# Fitting a Minibinder to a Cofactor Biosynthesis Domain

A phenylalanine sits beside an arginine in one loop of the target, offering an aromatic ring and a positive charge side by side. The target is a dinitrogenase iron-molybdenum cofactor biosynthesis domain-containing protein from the TACK group.

Target sequence: MSTGYPPYGGGYGRGRGRGGGYGQGRGMGRGMGPGPFPQQVLEPIPPPPPGVLRVAASTDDGNGLNARISFRFARAPFLTIVDLKDGKAVDSRSIQNLLAAGARGVGVAVGQWLVSSGVRLVLAPHLGPNIMMVLSQAGVKVEMVPPGVTIEEALRRLRLVY

The starting binder was a helical protein of 94 residues that could not be placed reliably on the target.

Starting sequence: MSRERISRYVDPERLERVLDRLQRKYGGSSPEIADLLAFLKEAVRILKEGEELRDKEDLRELLRVAIKFASKYASIPDVREFRDLLKEALRRVQ

All structures and binding effects here were inferred by computation, not observed. A script made each design by substituting residues in the best binder so far, called the template.

## 1. F39W+L53Y+L62V+R64Q

In this design, F39W+L53Y+L62V+R64Q left predicted binding about where it began. The substitutions enlarged a ring in the binder's third helix, added one in the following loop, and shortened a side chain and removed a charge in the fourth helix. Neither version had a dependable pose, so contacts could not be compared. The starting sequence remained the template.

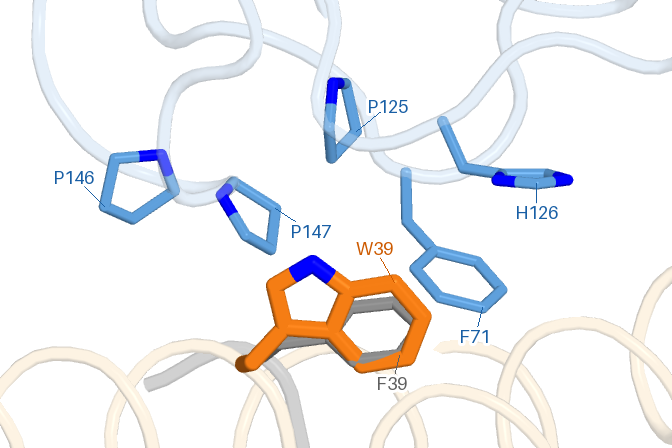
F39W near target F71, P125, H126 and P147, with the old binder laid onto the new pose (old side chain gray, new orange, target residues blue). Dashes in these pictures mark polar contacts in a single prediction; the text follows the consensus of the predictions, so the two can differ.

## 2. L22I+F69W

According to the calculations, L22I+F69W appeared to boost binding greatly. A well-defined pose emerged, in which W69 of the binder's fourth helix lay against target P125, M144, V145 and P146 and hydrogen-bonded to the P125 backbone. Tryptophan suits such a patch, combining a broad nonpolar face with an NH donor that phenylalanine lacks. Binder I22, in the second helix, made no lasting contact, so W69 was the likelier contributor. Both substitutions entered the template.

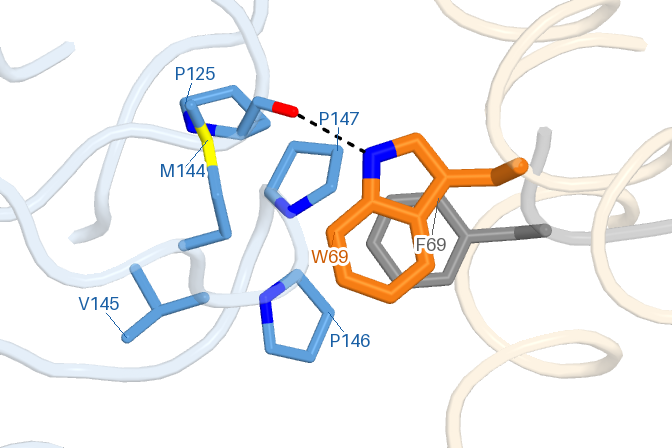
F69W beside target P125, M144, V145, P146 and P147.

## 3. D35T+L40I+R54F+K68E

With D35T+L40I+R54F+K68E, affinity was expected to fall sharply. In the template, third-helix D35 formed a salt bridge with target R157, loop residue R54 hydrogen-bonded to the backbone of target R75, and fourth-helix K68 rested on target H126; L40 had no stable partner. The variant could not be placed. Lost polar interactions were a plausible cause, but no substitution could be singled out.

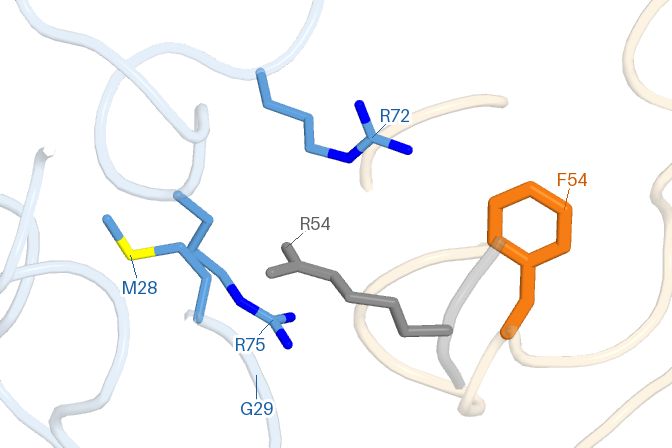
R54F near target R72 and R75, with the variant laid onto the template's pose.

## 4. F39A+E42Q+V65D+W69F

In the model, F39A+E42Q+V65D+W69F rendered the binder far less sticky toward the target. Binder F39 had covered target P147, binder V65 had met target H126, and binder E42 had been unengaged. Shrinking two aromatic side chains while putting a charge in place of valine probably eroded the nonpolar interface. No credible pose survived, and the template stood.

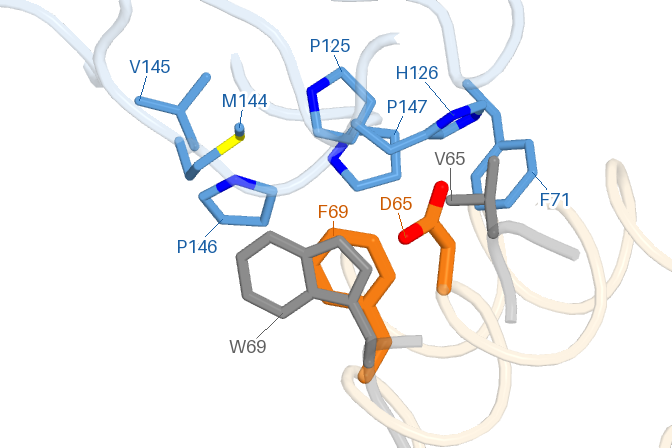
W69F and V65D with target F71, P125, H126 and M144 through P147.

## 5. D55P+E57K+D58N+L62E

By computation, D55P+E57K+D58N+L62E appeared to compromise binding severely, leaving no settled pose. Around the start of the binder's fourth helix, D55 had paired with target R75, D58 had paired with target R72 and R75, and E57 had grazed the latter. The design stripped negative charge from opposite these arginines and charged the leucine that had lain on target F71. Either change could have been costly.

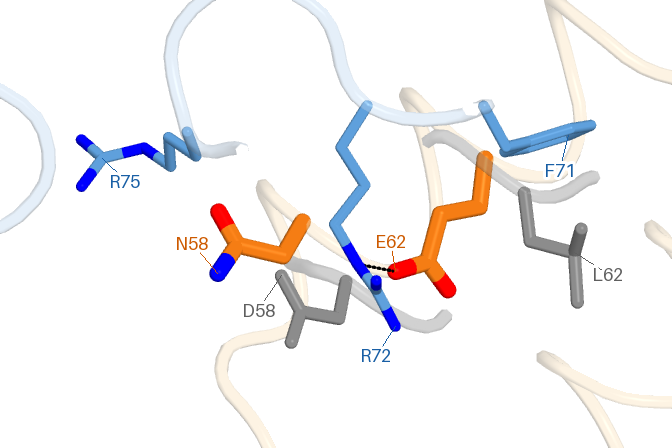
D58N and L62E with target F71, R72 and R75.

## 6. D35E+R54P+D58R+K68T

Given D35E+R54P+D58R+K68T, a large drop in affinity was predicted, and the pose again became uncertain. D58R put a positive side chain where aspartate had bridged target R72 and R75, suggesting repulsion. However, the other substitutions altered the binder's partners for target R157, the R75 backbone and H126, so the cause remained open.

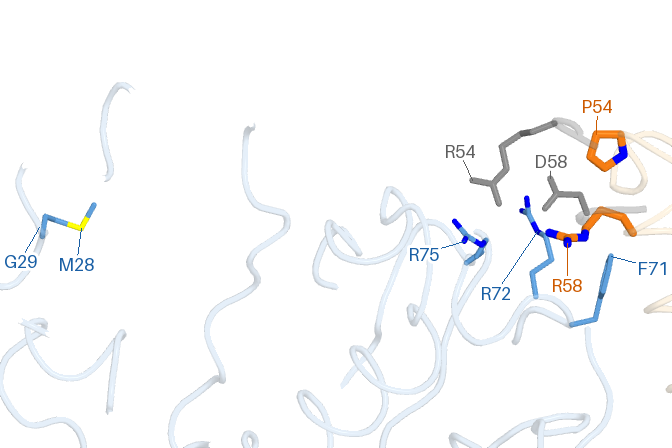
D58R and R54P with target F71, R72 and R75.

## 7. E42R

In this design, E42R made the modelled binder much stickier toward the target. Glutamate at this third-helix position had found no regular partner, whereas arginine formed a salt bridge with target D60. Binder K68 also gained contact with target P125, and binder W69 with target P147. Matching the target's acid with a long, positive side chain probably helped seat the wider interface. This design became the template.

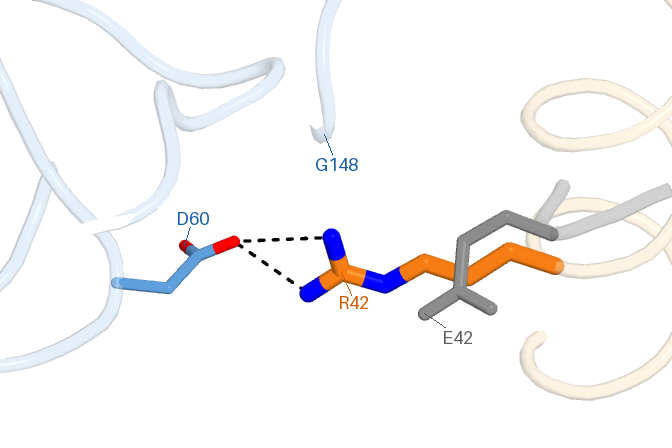
E42R with target D60 and G148.

## 8. W69F

Judging by the prediction, W69F weakened binding greatly. Phenylalanine still touched target P125, P146 and P147, but lost M144, V145 and the hydrogen bond to the P125 backbone. Binder E61 also lost its bond to the backbone of target F73, and gains elsewhere, including a salt bridge to target R75, did not compensate. This reversal isolated the value of tryptophan, presumably its size and its NH, and the template kept it.

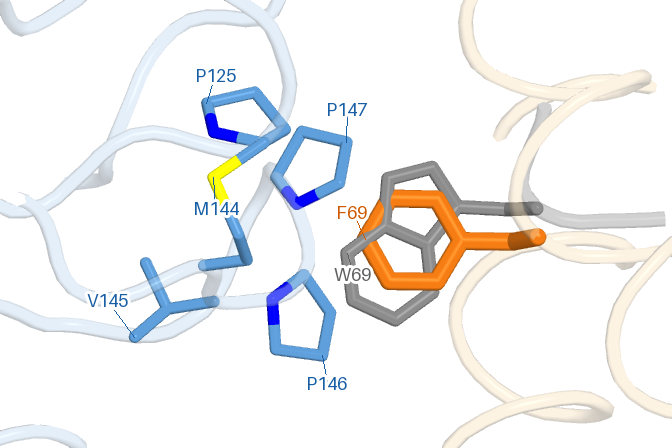
W69F beside target P125 and M144 through P147.

## 9. R42N+L53F+D58N+K68R

With R42N+L53F+D58N+K68R, computed affinity decreased steeply, and no trustworthy pose remained. The neutral asparagines could not reproduce the salt bridges from binder R42 to target D60 and from binder D58 to target R72, a likely source of harm. Bulkier residues also replaced binder L53, which had brushed target F71 and R72, and binder K68, which had lain against target P125 and H126.

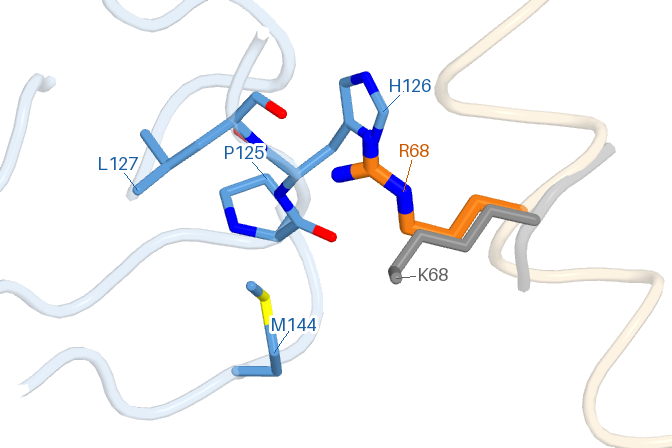
K68R near target P125, H126 and M144, with the variant laid onto the template's pose.

## 10. D35E+L53I

In the model, D35E+L53I rendered the binder less sticky. Binder E35 preserved both the packing on target P146 and the salt bridge to target R157, while binder I53 gave up leucine's glancing contact with target F71 and R72. Packing elsewhere showed both gains and a loss. These modest differences did not clearly explain the decline, and neither substitution was kept.

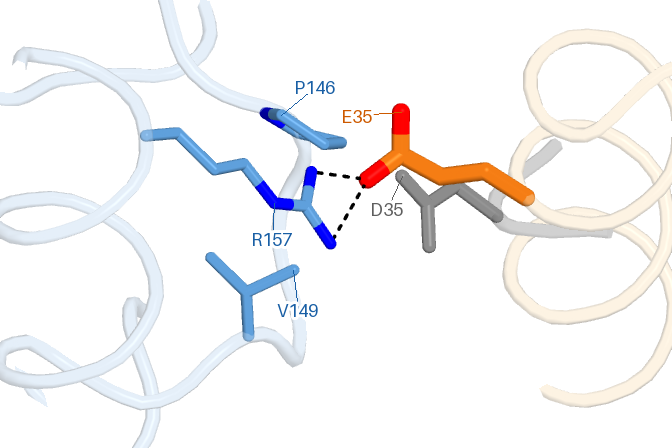
D35E with target P146, V149 and R157.

## 11. I46G+L53Y+D58I+L62R

According to the calculations, I46G+L53Y+D58I+L62R appeared to impair binding badly, and the binder could no longer be positioned. Its L62 had pressed on target F71, with its I46 and L53 at that residue's fringe. The design probably disrupted this nonpolar surround, while D58I removed the charge that had paired with target R72. Glycine may also have loosened the third helix.

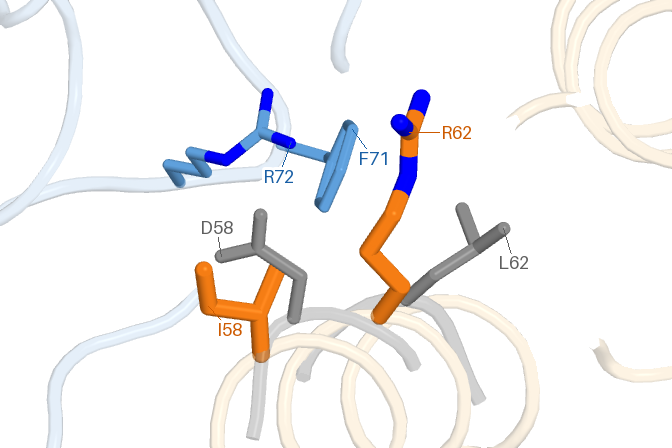
D58I and L62R near target F71 and R72, with the variant laid onto the template's pose.

## 12. I6V+K87R

Following I6V+K87R, affinity was expected to stay about the same. These conservative substitutions lay in the binder's first and fifth helices and had no persistent target contact before or after, consistent with a neutral result. The template was unchanged.

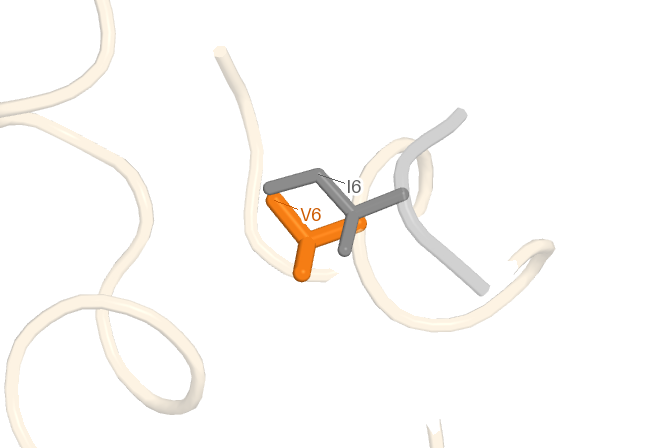
I6V, with no target residue near enough to be drawn.

## 13. P12E+V18I+R42Q+W69F

In this design, P12E+V18I+R42Q+W69F made the predicted grip on the target far weaker. The pose shifted: binder Q42 touched target P147 instead of pairing with D60, and binder F69 retained only target M144. Hydrogen bonds to the target backbone at F73, R75 and P125 disappeared. Second-helix positions 12 and 18 stayed out of contact, so the loss probably came from positions 42 and 69, in keeping with designs 7 and 8.

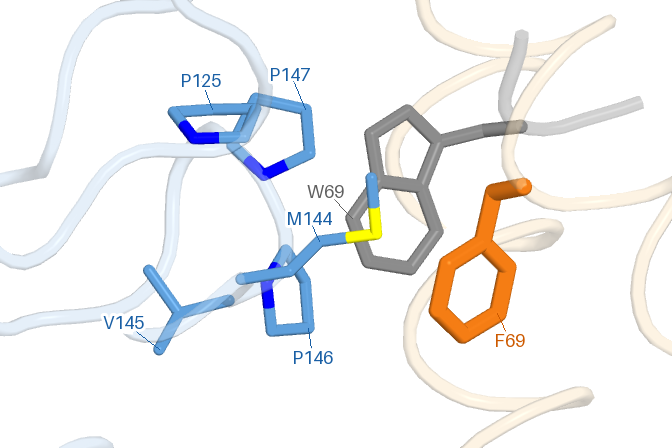
W69F with target P125, M144, V145, P146 and P147.

## 14. E61R

By computation, E61R appeared to undermine binding severely. Glutamate in the binder's fourth helix had lain along target F71 and R72 and hydrogen-bonded to the F73 backbone. Arginine kept the packing but lost that bond and brought its positive charge close to target R75. The position evidently called for an acidic hydrogen-bond acceptor, and the template retained E61.

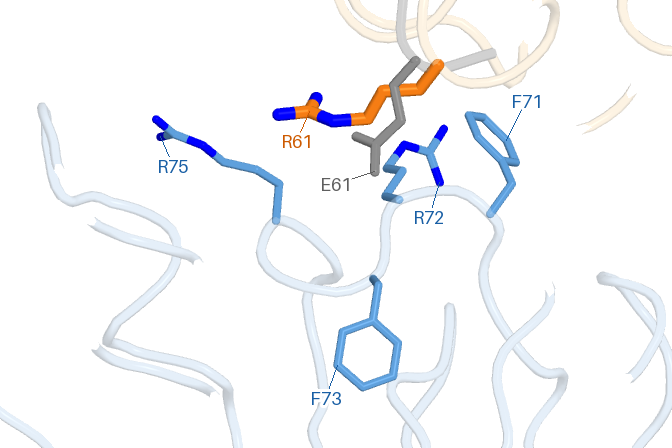
E61R with target F71, R72, F73 and R75.

## 15. Q23D+P31I+A38G+R64E

With Q23D+P31I+A38G+R64E, affinity was predicted to increase. None of the original residues had held a steady contact. Now I31, in the binder's third helix, leaned on target R157, and binder E64 lightly met target H126, while binder D23 and G38 remained unengaged. Isoleucine may have exploited the arginine's nonpolar stem, although its contribution was not isolated. All four substitutions joined the template.

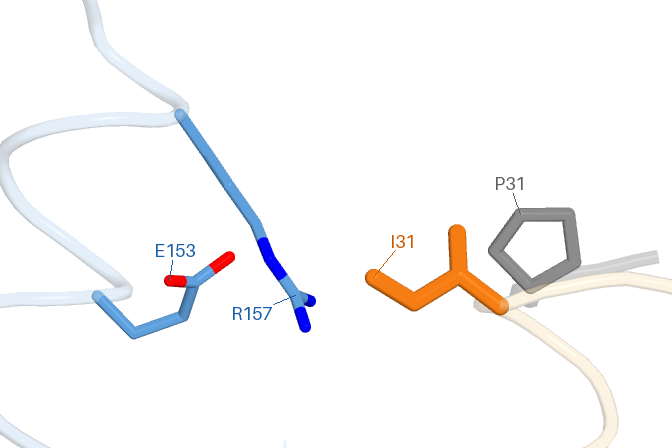
P31I with target E153 and R157.

## 16. I6V+K68V+L86A

In the model, I6V+K68V+L86A rendered the binder stickier toward the target. The pose shifted, with binder V68 keeping target H126 but releasing P125, and binder V65 leaving target H126. Binder V6 and A86, in the first and fifth helices, made no sustained contact. The contacts did not explain the gain, and all three substitutions were carried forward together.

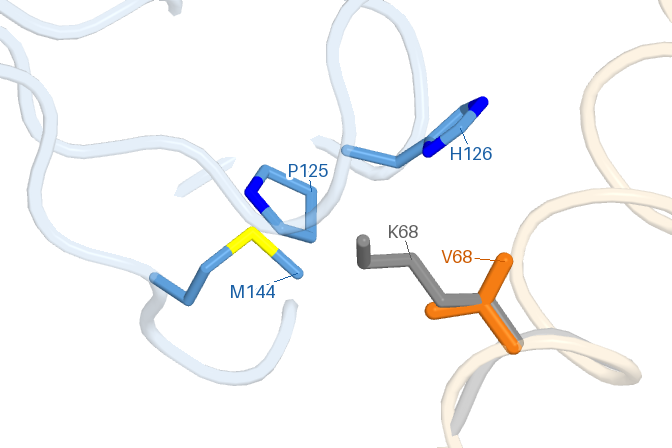
K68V near target P125, H126 and M144, with the old binder laid onto the new pose.

## What the target asked of a binder

Design 16 was the best overall, with a confidently modelled interface and far better predicted binding than the start. It carried I6V+L22I+Q23D+P31I+A38G+E42R+R64E+K68V+F69W+L86A.

Final sequence: MSRERVSRYVDPERLERVLDRIDRKYGGSSIEIADLLGFLKRAVRILKEGEELRDKEDLRELLEVAIVWASKYASIPDVREFRDLAKEALRRVQ

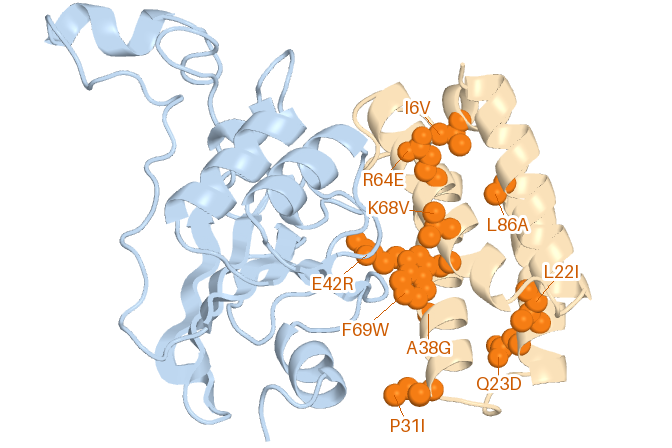
The final complex, with the target pale blue, the binder pale orange and side chains that differ from the start as orange spheres.

The predictions most clearly favored three binder residues, each tested alone: tryptophan at 69 for the target's P125 and M144–P147 patch, arginine at 42 for target D60, and glutamate at 61 for the backbone of target F73.

Less directly, they favored acids at binder positions 55 and 58 opposite target R72 and R75, and aspartate at 35 with isoleucine at 31 beside target R157. Nonpolar side chains at binder positions 39, 62 and 65 covered target F71 and the nearby prolines, while valine at 68 sufficed against target H126.

The predictions disfavored shrinking the tryptophan to phenylalanine and making position 61 positive. Designs that removed the acid at 58 or charged positions 62 or 65 also fared poorly, though always alongside other substitutions.